Side-chain swaps in an antibody Fv against a TY-Chap domain protein

The starting design is an antibody Fv modelled with both its heavy and light chains resting against a TY-Chap central domain-containing protein from Bacteroidales. Every structure and binding effect described here is computed, not measured.

Target: MTRHEMVVSVLQSLGFKPQIDDEGDIFIRYQMKTFYVMGSSSDDEDYLVVVFPQMYEVNEGEETKVLAVCNKITREIKLAKVYIDQTLKNVSAGCEFYYNGEESLKTCLDKAIEILGMVRLTFIKTMRSFD

Starting design: VH: QVQLQQSGAELVRPGTSVKMSCKAAGYDITFYYTGWIKQRPGHGLEWIGDISAADGETNYNEKFKVKATLTADTSSVTAYMQLSSLTSEDSAIYYCTRGRDGLIDYWGQGTLVTVSA VL: DIVMTQSPSSLAMSVGQKVTLSCKSSQSVTFEEMDLNFLAWYQQKPGQSPKMLVYFASYRESGVPDRFIGSGSGTDFTLTISSVQAEDLADYFCQQSLQFPFTFGAGTKLELK

In silico complex, binder last:
């Protein structure tokens, strides 16, 4: 069973409906959000990241505040990495992990999706606290 | 500007069905759940359920799972609720709502349903 | 289902008085990992749809006057109106959105003397 096949199988066992896009990437829809499950481009077979792309659009003039919020959440929330992408226009989030076998993978994916399901709310709340 | 425009009041007989609509404007409906809430005098507010126009997935309050059927039409930007087997207990104002991430931030004007013999 | 209990059921107040409304849930509505309180307050004026006043227990929605102060966590929440105005005549509802089904309190009716 390939890693790709194992990820699809585990996501199904968790009650998700994984799909594969035109680029071959695995994604799910969860609570009106799209999350991608991606590996590295190298030989790191036991590494995955769940990515929530473009969860917030950065408005002109708020870049410093957004960076401070991203930093605070990344410091404080387990597994969560929150960042402005290369365009400097969008905030994305990710949960990265190594796993050991199918049971470990299921635990990691379940937790990563739970965290990413809430991270947009945490971002909005934290942005409001700097007002 | 966010708008939720609901269909007009309904006067219907027991045992029949009614279908009401909620037309959305001013936002991308694929990023939000469209919810439905029942209000009767003396019974407060009851959440019936919601629907995602993006993929058609629904969440129902178990109390209403047989009574209510939620659908959405992305091309007309409209959500629908059908109530079946109407009784006097179904006489209420029904609101559609916009929700995201557990926050309900807009409510339609309501549709009054009166079930009368 | 999470039961939301509001008190008092009604009260009459004079303009300028401080009002505190209580909302208690049968179980915690806080997502502890991220300190998120899934508790909102709504105002419904006579003949109108409900309007969100407060979300995350303590954050005022845009355009809501500063006199509306939400607080609490876990199972115990309050909405305080620091100095009641004539336009505050309404029903007030709390609502949890931590888990399905979303549930509302029975409401508190605010009347002016």
């Amino acid at each position: 069973m390939t890693r790709h096949e194992m990820v699809v199988s585990v996501l199904q066992s968790l009650g998700f409906k994984p799909q594969i896009d035109d680029e071959g990437d695995i994604f799910i829809r969860y609570q009106m959000k799209t999350f991608y499950v991606m590996g590295s481009s190298s030989d790191d077979e036991d590494y995955l990241v769940v990515v929530f792309p473009q969860m917030y659009e950065v408005n002109e003039g708020e870049e410093t505040k957004v960076l401070a919020v991203c930093n605070k959440i990344t410091r404080e929330i387990k597994l969560a990495k929150v960042y402005i992408d290369q365009t400097l226009k969008n905030v994305s989030a990710g949960c990265e992990f190594y796993y050991n076998g199918e049971e470990s993978l299921k635990t990691c994916l379940d937790k990563a999706i739970e965290i990413l399901g809430m991270v947009r709310l945490t971002f909005i709340k934290t942005m409001r606290s700097f007002d | 500007q966010v708008q939720l425009q609901q269909s007009g009041a309904e006067l219907v007989r027991p045992g029949t069905s009614v279908k009401m609509s909620c037309k959305a404007a001013g936002y991308d409906i694929t990023f939000y759940y469209t919810g439905w809430i029942k209000q009767r005098p003396g019974h407060g507010l009851e959440w019936i359920g919601d629907i995602s126009a993006a993929d058609g997935e629904t969440n129902y309050n178990e109390k209403f799972k047989v009574k209510a059927t939620l659908t959405a039409d992305t091309s007309s930007v409209t959500a629908y609720m059908q109530l079946s087997s109407l009784t006097s207990e179904d006489s209420a104002i029904y609101y559609c709502t916009r929700g995201r991430d557990g926050l309900i931030d807009y409510w339609g004007q309501g549709t009054l349903v009166t079930v009368s013999a | 289902d999470i039961v939301m209990t509001q008190s008092p059921s009604s009260l009459a107040m004079s303009v300028g008085q401080k009002v505190t409304l209580s909302c208690k849930s049968s179980q915690s509505v806080t997502f502890e990992e991220m300190d998120l309180n899934f508790l909102a307050w709504y105002q419904q004026k006579p003949g109108q749809s409900p309007k969100m006043l407060v979300y995350f227990a303590s954050y005022r929605e845009s355009g809501v006057p500063d006199r509306f102060i939400g607080s609490g966590s876990g199972t115990d929440f309050t909405l305080t109106i620091s100095s009641v105005q004539a336009e505050d005549l309404a029903d007030y509802f709390c609502q949890q959105s931590l888990q399905f089904p979303f549930t509302f309190g029975a409401g508190t009716k605010l009347e002016l003397k």

Numbering runs sequentially along each chain. Light Phe31, Met34, Leu36, Phe38 and Phe56 cover a helical patch around target Met118 and Leu121, while light Tyr55, Tyr59 and Arg60 meet target Arg128. Heavy Tyr33 and Ser52 lie against target Met32, and heavy Asp101 forms salt bridges with target Lys33 and Arg120.

1. What does tyrosine in place of light Phe38 do? The swap is predicted to be strongly deleterious. The phenylalanine rests on target Met118 and Leu121, and the variant cannot be placed reliably. The added hydroxyl probably finds neither room nor a polar partner on this nonpolar patch.

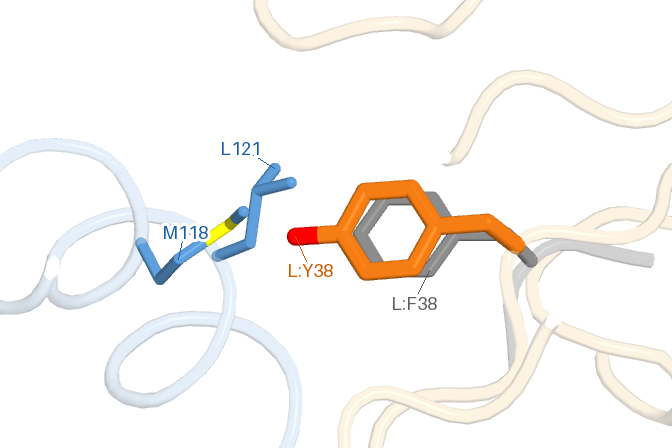
Tyrosine (orange) in place of light Phe38 (gray), with target Met118 and Leu121 (blue). Throughout, dashed lines are the polar contacts of just the one model drawn; the text goes by what most predictions agree on, which may be fewer bonds.

2. What follows from alanine in place of heavy Arg100, with glutamate and asparagine in place of light Tyr59 and Arg60? The predicted effect is strongly negative, and no dependable pose emerges. Removing a positive charge beside target Arg120 might help, but disturbing both light residues' contacts with target Arg128 may cost more.

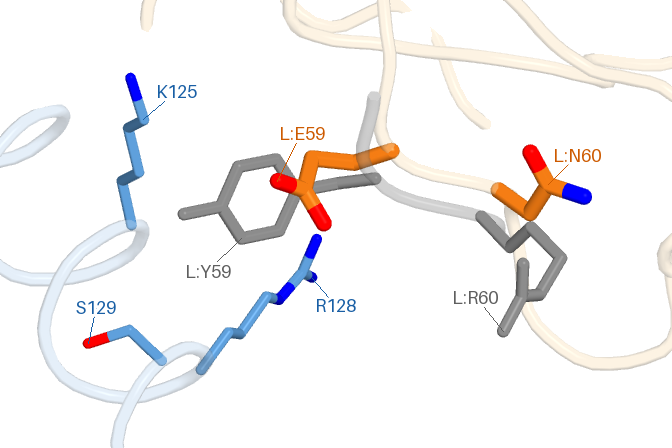
Glutamate and asparagine in place of light Tyr59 and Arg60, near target Lys125 and Arg128.

3. How do threonine and tyrosine in place of heavy Ala54 and Asp101 fare alongside leucine in place of light Phe38? The set is computed to be highly unfavorable, leaving the pose uncertain. Heavy Ala54 only grazes the target, so likelier causes are the loss of the aspartate's salt bridges and of the ring against target Leu121.

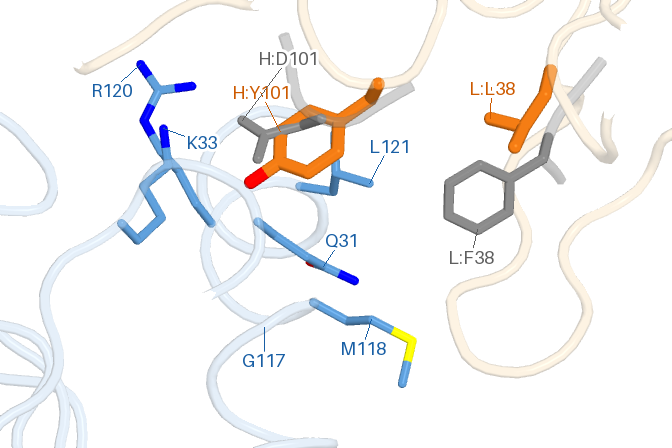
Tyrosine in place of heavy Asp101 and leucine in place of light Phe38, with target Lys33, Met118, Arg120 and Leu121.

4. What about leucine, isoleucine and tyrosine in place of heavy Phe31, Arg100 and Asp101? This trial is predicted to be strongly deleterious and yields no trustworthy pose. Isoleucine removes a like charge near target Arg120, but tyrosine removes that arginine's acidic partner, which may matter more.

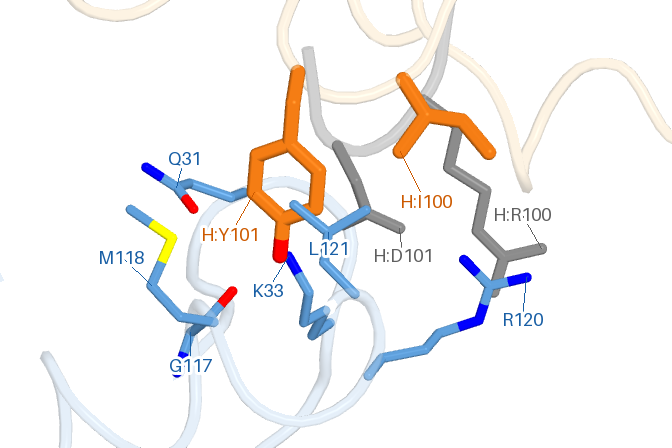
Isoleucine and tyrosine in place of heavy Arg100 and Asp101, overlaid on the earlier pose near target Lys33 and Arg120.

5. What comes of glutamate in place of heavy Tyr33, with arginine and tryptophan in place of light Phe38 and Phe56? The predicted effect is sharply negative, and the binder's position is unresolved. The original rings cover target Met32, Met118 and Leu121, greasy surfaces that probably suit the new charges poorly. Tryptophan's share cannot be separated.

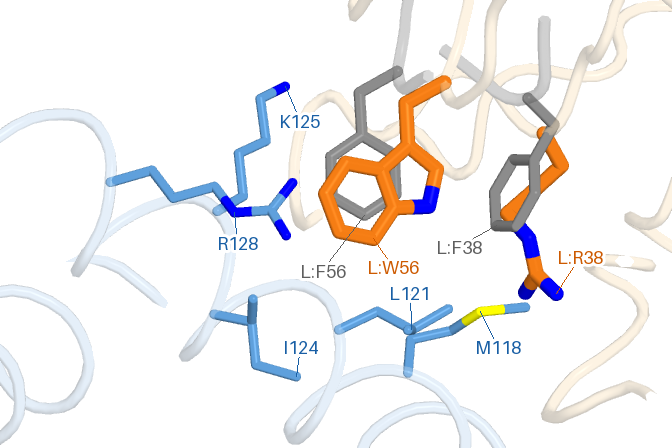
Arginine and tryptophan in place of light Phe38 and Phe56, with target Met118, Leu121 and Lys125.

6. How does the design respond to leucine and tyrosine in place of heavy Phe31 and Asp101, plus tryptophan in place of light Tyr59? The combination is computed to be very unfavorable, with no reliable placement. The aspartate's salt bridges are again forfeited, a plausible cause, though a bulkier ring beside target Lys125 and Arg128 could contribute.

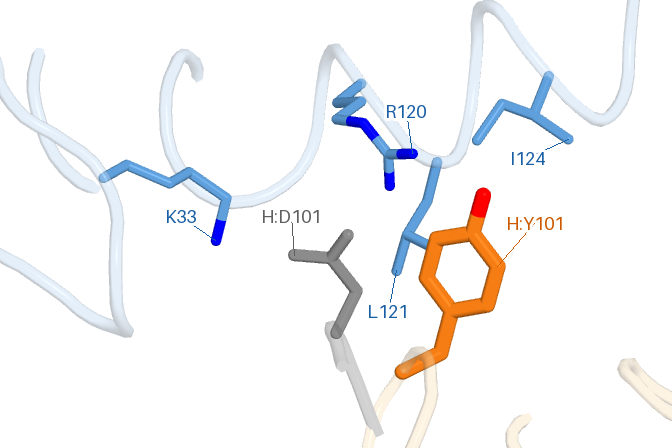
Tyrosine in place of heavy Asp101, overlaid on the earlier pose near target Lys33, Arg120 and Leu121.

7. What happens with tryptophan and serine in place of heavy Phe31 and Asp55, and phenylalanine in place of light Tyr59? The trial is predicted to be neutral, and the swaps are not kept. The tryptophan only brushes target Met32 and Gln54, the serine gives up a faint contact with target Arg29, and heavy Tyr33 gains a hydrogen bond to the target Met32 backbone. Phenylalanine still lies against target Lys125 and Arg128, suggesting that the tyrosine's hydroxyl is dispensable.

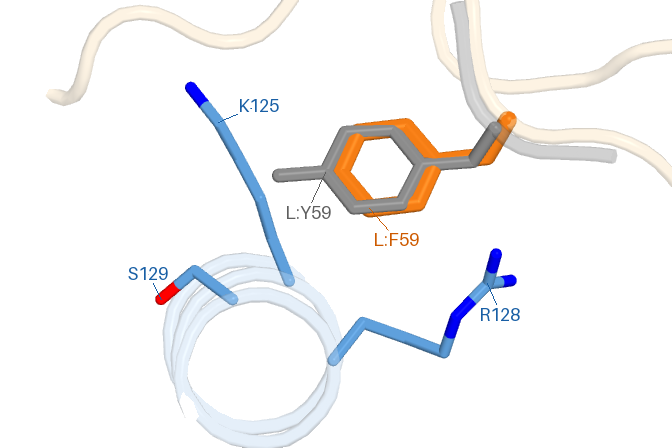
Phenylalanine in place of light Tyr59, with target Lys125 and Arg128.

8. What is the effect of glutamate in place of heavy Leu103? It is predicted to be strongly deleterious, and no clear pose remains. The leucine's slight contact with target Leu121 hardly explains so large a change, though a charge may be poorly tolerated beside this nonpolar patch.

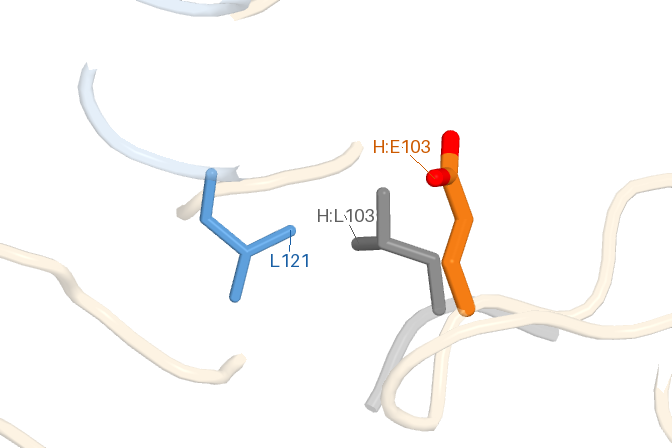
Glutamate in place of heavy Leu103, with target Leu121.

9. How does tryptophan in place of light Phe31 fare? The predicted effect is negative. The larger ring keeps target Met118 and trades target Glu114 for Leu121 as the pose shifts. New contacts form with target Arg29, Gln54 and Lys125, but light Glu33 loses its salt bridge to target Lys111 and light Met34 leaves target Ile77 and Ile115. The losses apparently outweigh the gains.

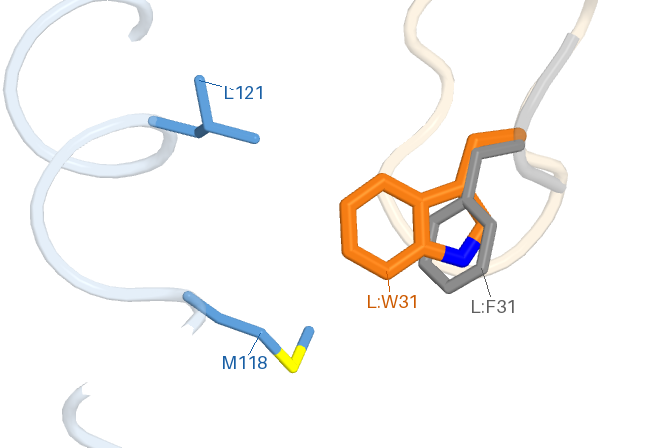
Tryptophan in place of light Phe31 near target Met118 and Leu121, with the old binder overlaid on the new pose.

10. What does arginine in place of light Tyr55 bring? The swap is computed to be highly unfavorable, with the pose left in doubt. This framework tyrosine hydrogen-bonds to target Arg128, which would probably repel another arginine.

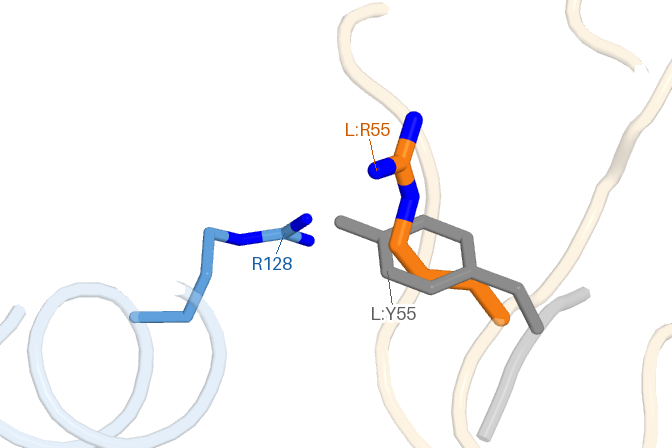
Arginine in place of light Tyr55, with target Arg128.

11. What about alanine in place of light Ser97? It is predicted to be beneficial, and this variant replaces the starting design as the best design so far. Neither side chain touches the target steadily, so the effect is presumably indirect. The pose shifts: heavy Phe31 settles against target Pro53 and Gln54, and heavy Tyr33 hydrogen-bonds to target Arg29. In exchange, heavy Tyr33 leaves target Gln31, heavy Ser52 leaves target Met32, and heavy Asp101 loses its bridge to target Lys33.

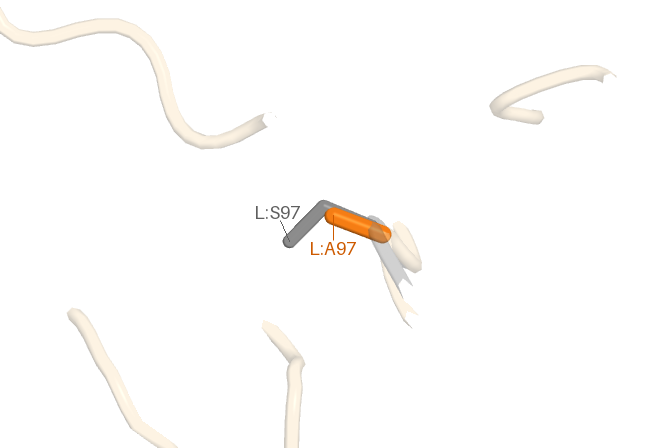
Alanine in place of light Ser97, with the old binder overlaid on the new pose and no target residue near enough to draw.

12. What follows from glutamine in place of light Tyr59? The predicted effect is strongly negative, and the variant has no convincing pose. The tyrosine now rests on target Ile124 and Arg128, and a flexible amide probably cannot replace its broad, flat face.

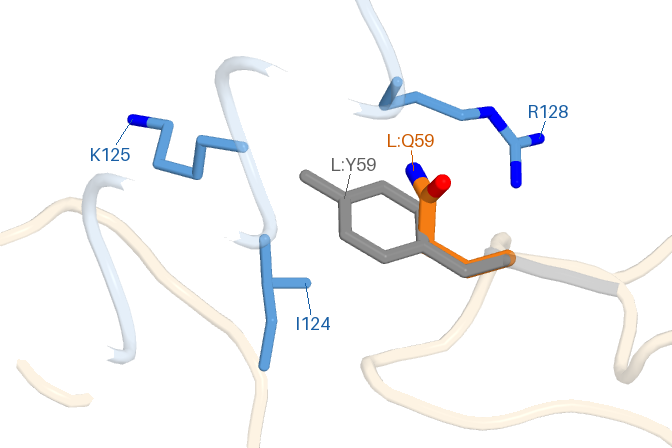
Glutamine in place of light Tyr59, overlaid on the earlier pose near target Ile124 and Arg128.

13. How do valine, isoleucine and threonine in place of heavy Tyr33, Asp50 and Asn59 perform? Together they are predicted to be severely deleterious, and the complex becomes uncertain. The latter two positions merely skim target Met32, whereas the tyrosine lies against target Met32 and Arg29 and hydrogen-bonds to the arginine. Valine lacks both its reach and its hydroxyl, a likely cause.

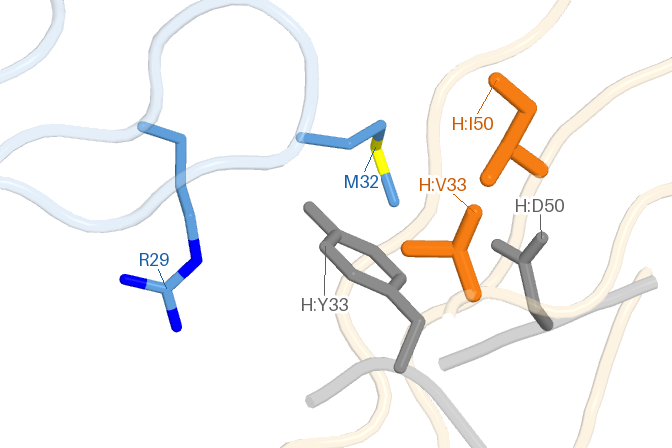
Valine and isoleucine in place of heavy Tyr33 and Asp50, with target Arg29 and Met32.

14. What results from glutamate in place of both heavy Ser52 and light Phe38, with tryptophan in place of light Tyr59? The set is computed to be strongly unfavorable and cannot be positioned with confidence. The old residues contact target Arg29, Leu121, and Ile124 with Arg128, respectively. A charge against the leucine is a plausible culprit, though this trial does not isolate it.

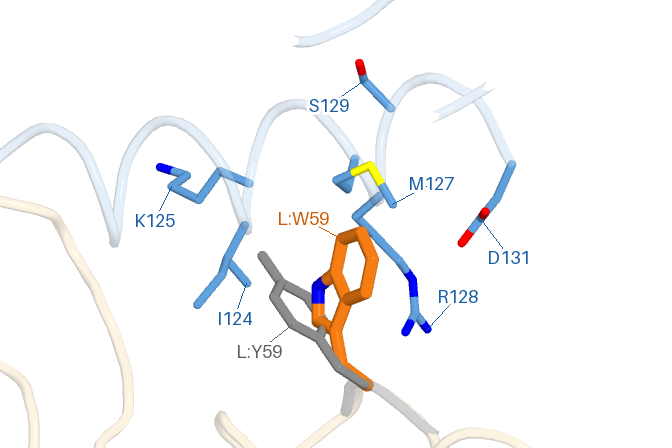
Tryptophan in place of light Tyr59, overlaid on the earlier pose near target Ile124 and Arg128.

15. What happens with asparagine and leucine in place of heavy Ser52 and Ala54, and isoleucine in place of light Met34? The predicted effect is positive, and all three carry forward. Isoleucine preserves the packing against target Met118, Leu121 and Thr122 and the backbone hydrogen bond to target Lys125. Asparagine drops the serine's hydrogen bond to target Arg29, and leucine trades target Phe27 for glancing contact with target Thr34 and Tyr36. Some packing on target Arg29 and Lys125 is lost elsewhere, so the contacts do not explain the gain.

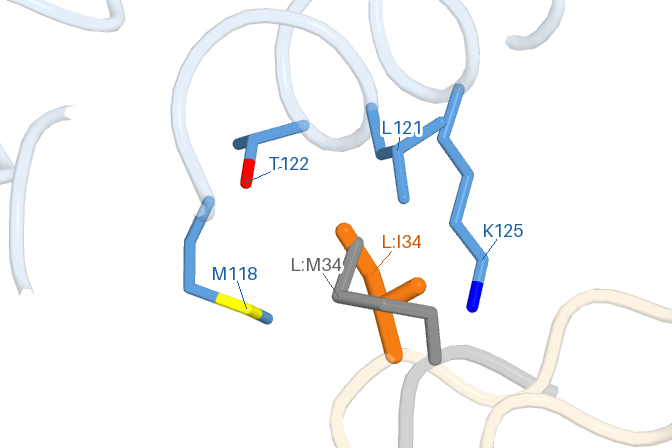
Isoleucine in place of light Met34, with target Met118, Leu121, Thr122 and Lys125.

16. What comes of aspartate in place of heavy Glu57, with lysine and glutamine in place of light Glu33 and Glu61? Against the best design so far, the trial is computed to be favorable, and its swaps are kept. The shorter acid retains the salt bridge to target Arg29 without packing against it. Light position 33 still rests on target Met118, and light position 61 still has no steady contact. The light chain's more positive charge may help, but the contacts show no clear cause.

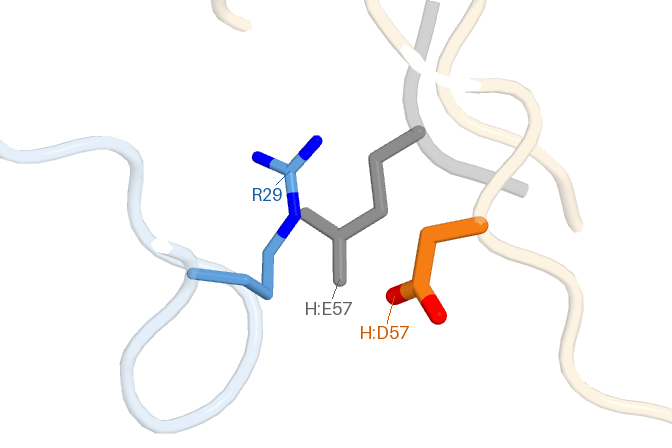
Aspartate in place of heavy Glu57, with target Arg29.

17. How do histidine and glycine in place of heavy Tyr32 and Arg98 fare with glutamine in place of light Tyr59? They are predicted to be strongly deleterious, give no dependable pose and are dropped. Glycine cannot keep the arginine's salt bridge to target Glu57, which heavy Tyr32 only grazes. Losing the ring against target Ile124 and Arg128 may be enough by itself, as in trial 12.

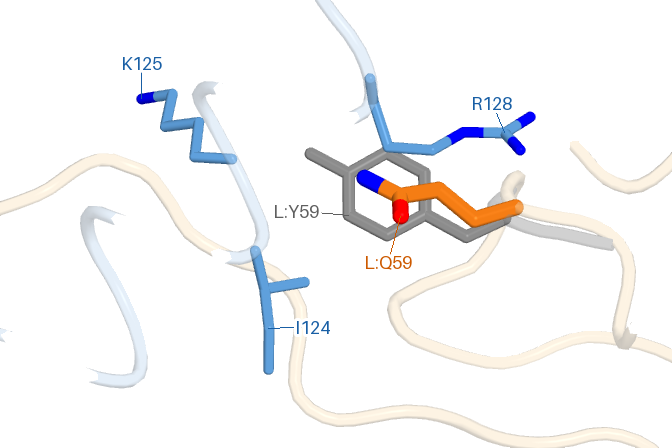
Glutamine in place of light Tyr59, overlaid on the earlier pose with target Ile124, Lys125 and Arg128.

The best design overall comes from trial 16 and carries heavy Asn52, Leu54 and Asp57 with light Lys33, Ile34, Gln61 and Ala97. It is computed to be far more favorable than the start. In its confidently modelled interface, heavy Asn52 and Leu54 rest on target Arg29 and Phe27, respectively.

Final design: VH: QVQLQQSGAELVRPGTSVKMSCKAAGYDITFYYTGWIKQRPGHGLEWIGDINALDGDTNYNEKFKVKATLTADTSSVTAYMQLSSLTSEDSAIYYCTRGRDGLIDYWGQGTLVTVSA VL: DIVMTQSPSSLAMSVGQKVTLSCKSSQSVTFEKIDLNFLAWYQQKPGQSPKMLVYFASYRQSGVPDRFIGSGSGTDFTLTISSVQAEDLADYFCQQALQFPFTFGAGTKLELK

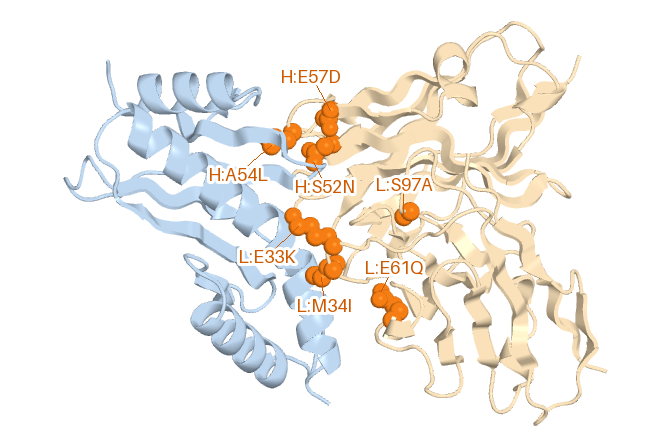
The final complex, with the target pale blue, the binder pale orange and side chains that differ from the start as orange spheres.

For this target, the predictions favor nonpolar cover of the helix bearing Met118, Leu121 and Ile124, supplied by light Phe31, Ile34, Leu36, Phe38 and Phe56. They favor a tyrosine-sized ring at light position 59 against target Arg128, heavy Tyr33 against target Arg29 and Met32, and heavy Phe31 against target Pro53 and Gln54. Complementary charges complete the interface: heavy Asp55 and Asp57 pair with target Arg29, heavy Asp101 with target Arg120, and heavy Arg98 with target Glu57. Alanine is preferred to serine at light position 97, despite making no steady contact.

The predictions disfavor adding a hydroxyl to light Phe38, enlarging light Phe31, removing the ring of light Tyr59, and placing arginine at light position 55 or glutamate at heavy position 103. Replacing heavy Tyr33 or Asp101 also looks costly, although that evidence comes only from combined swaps.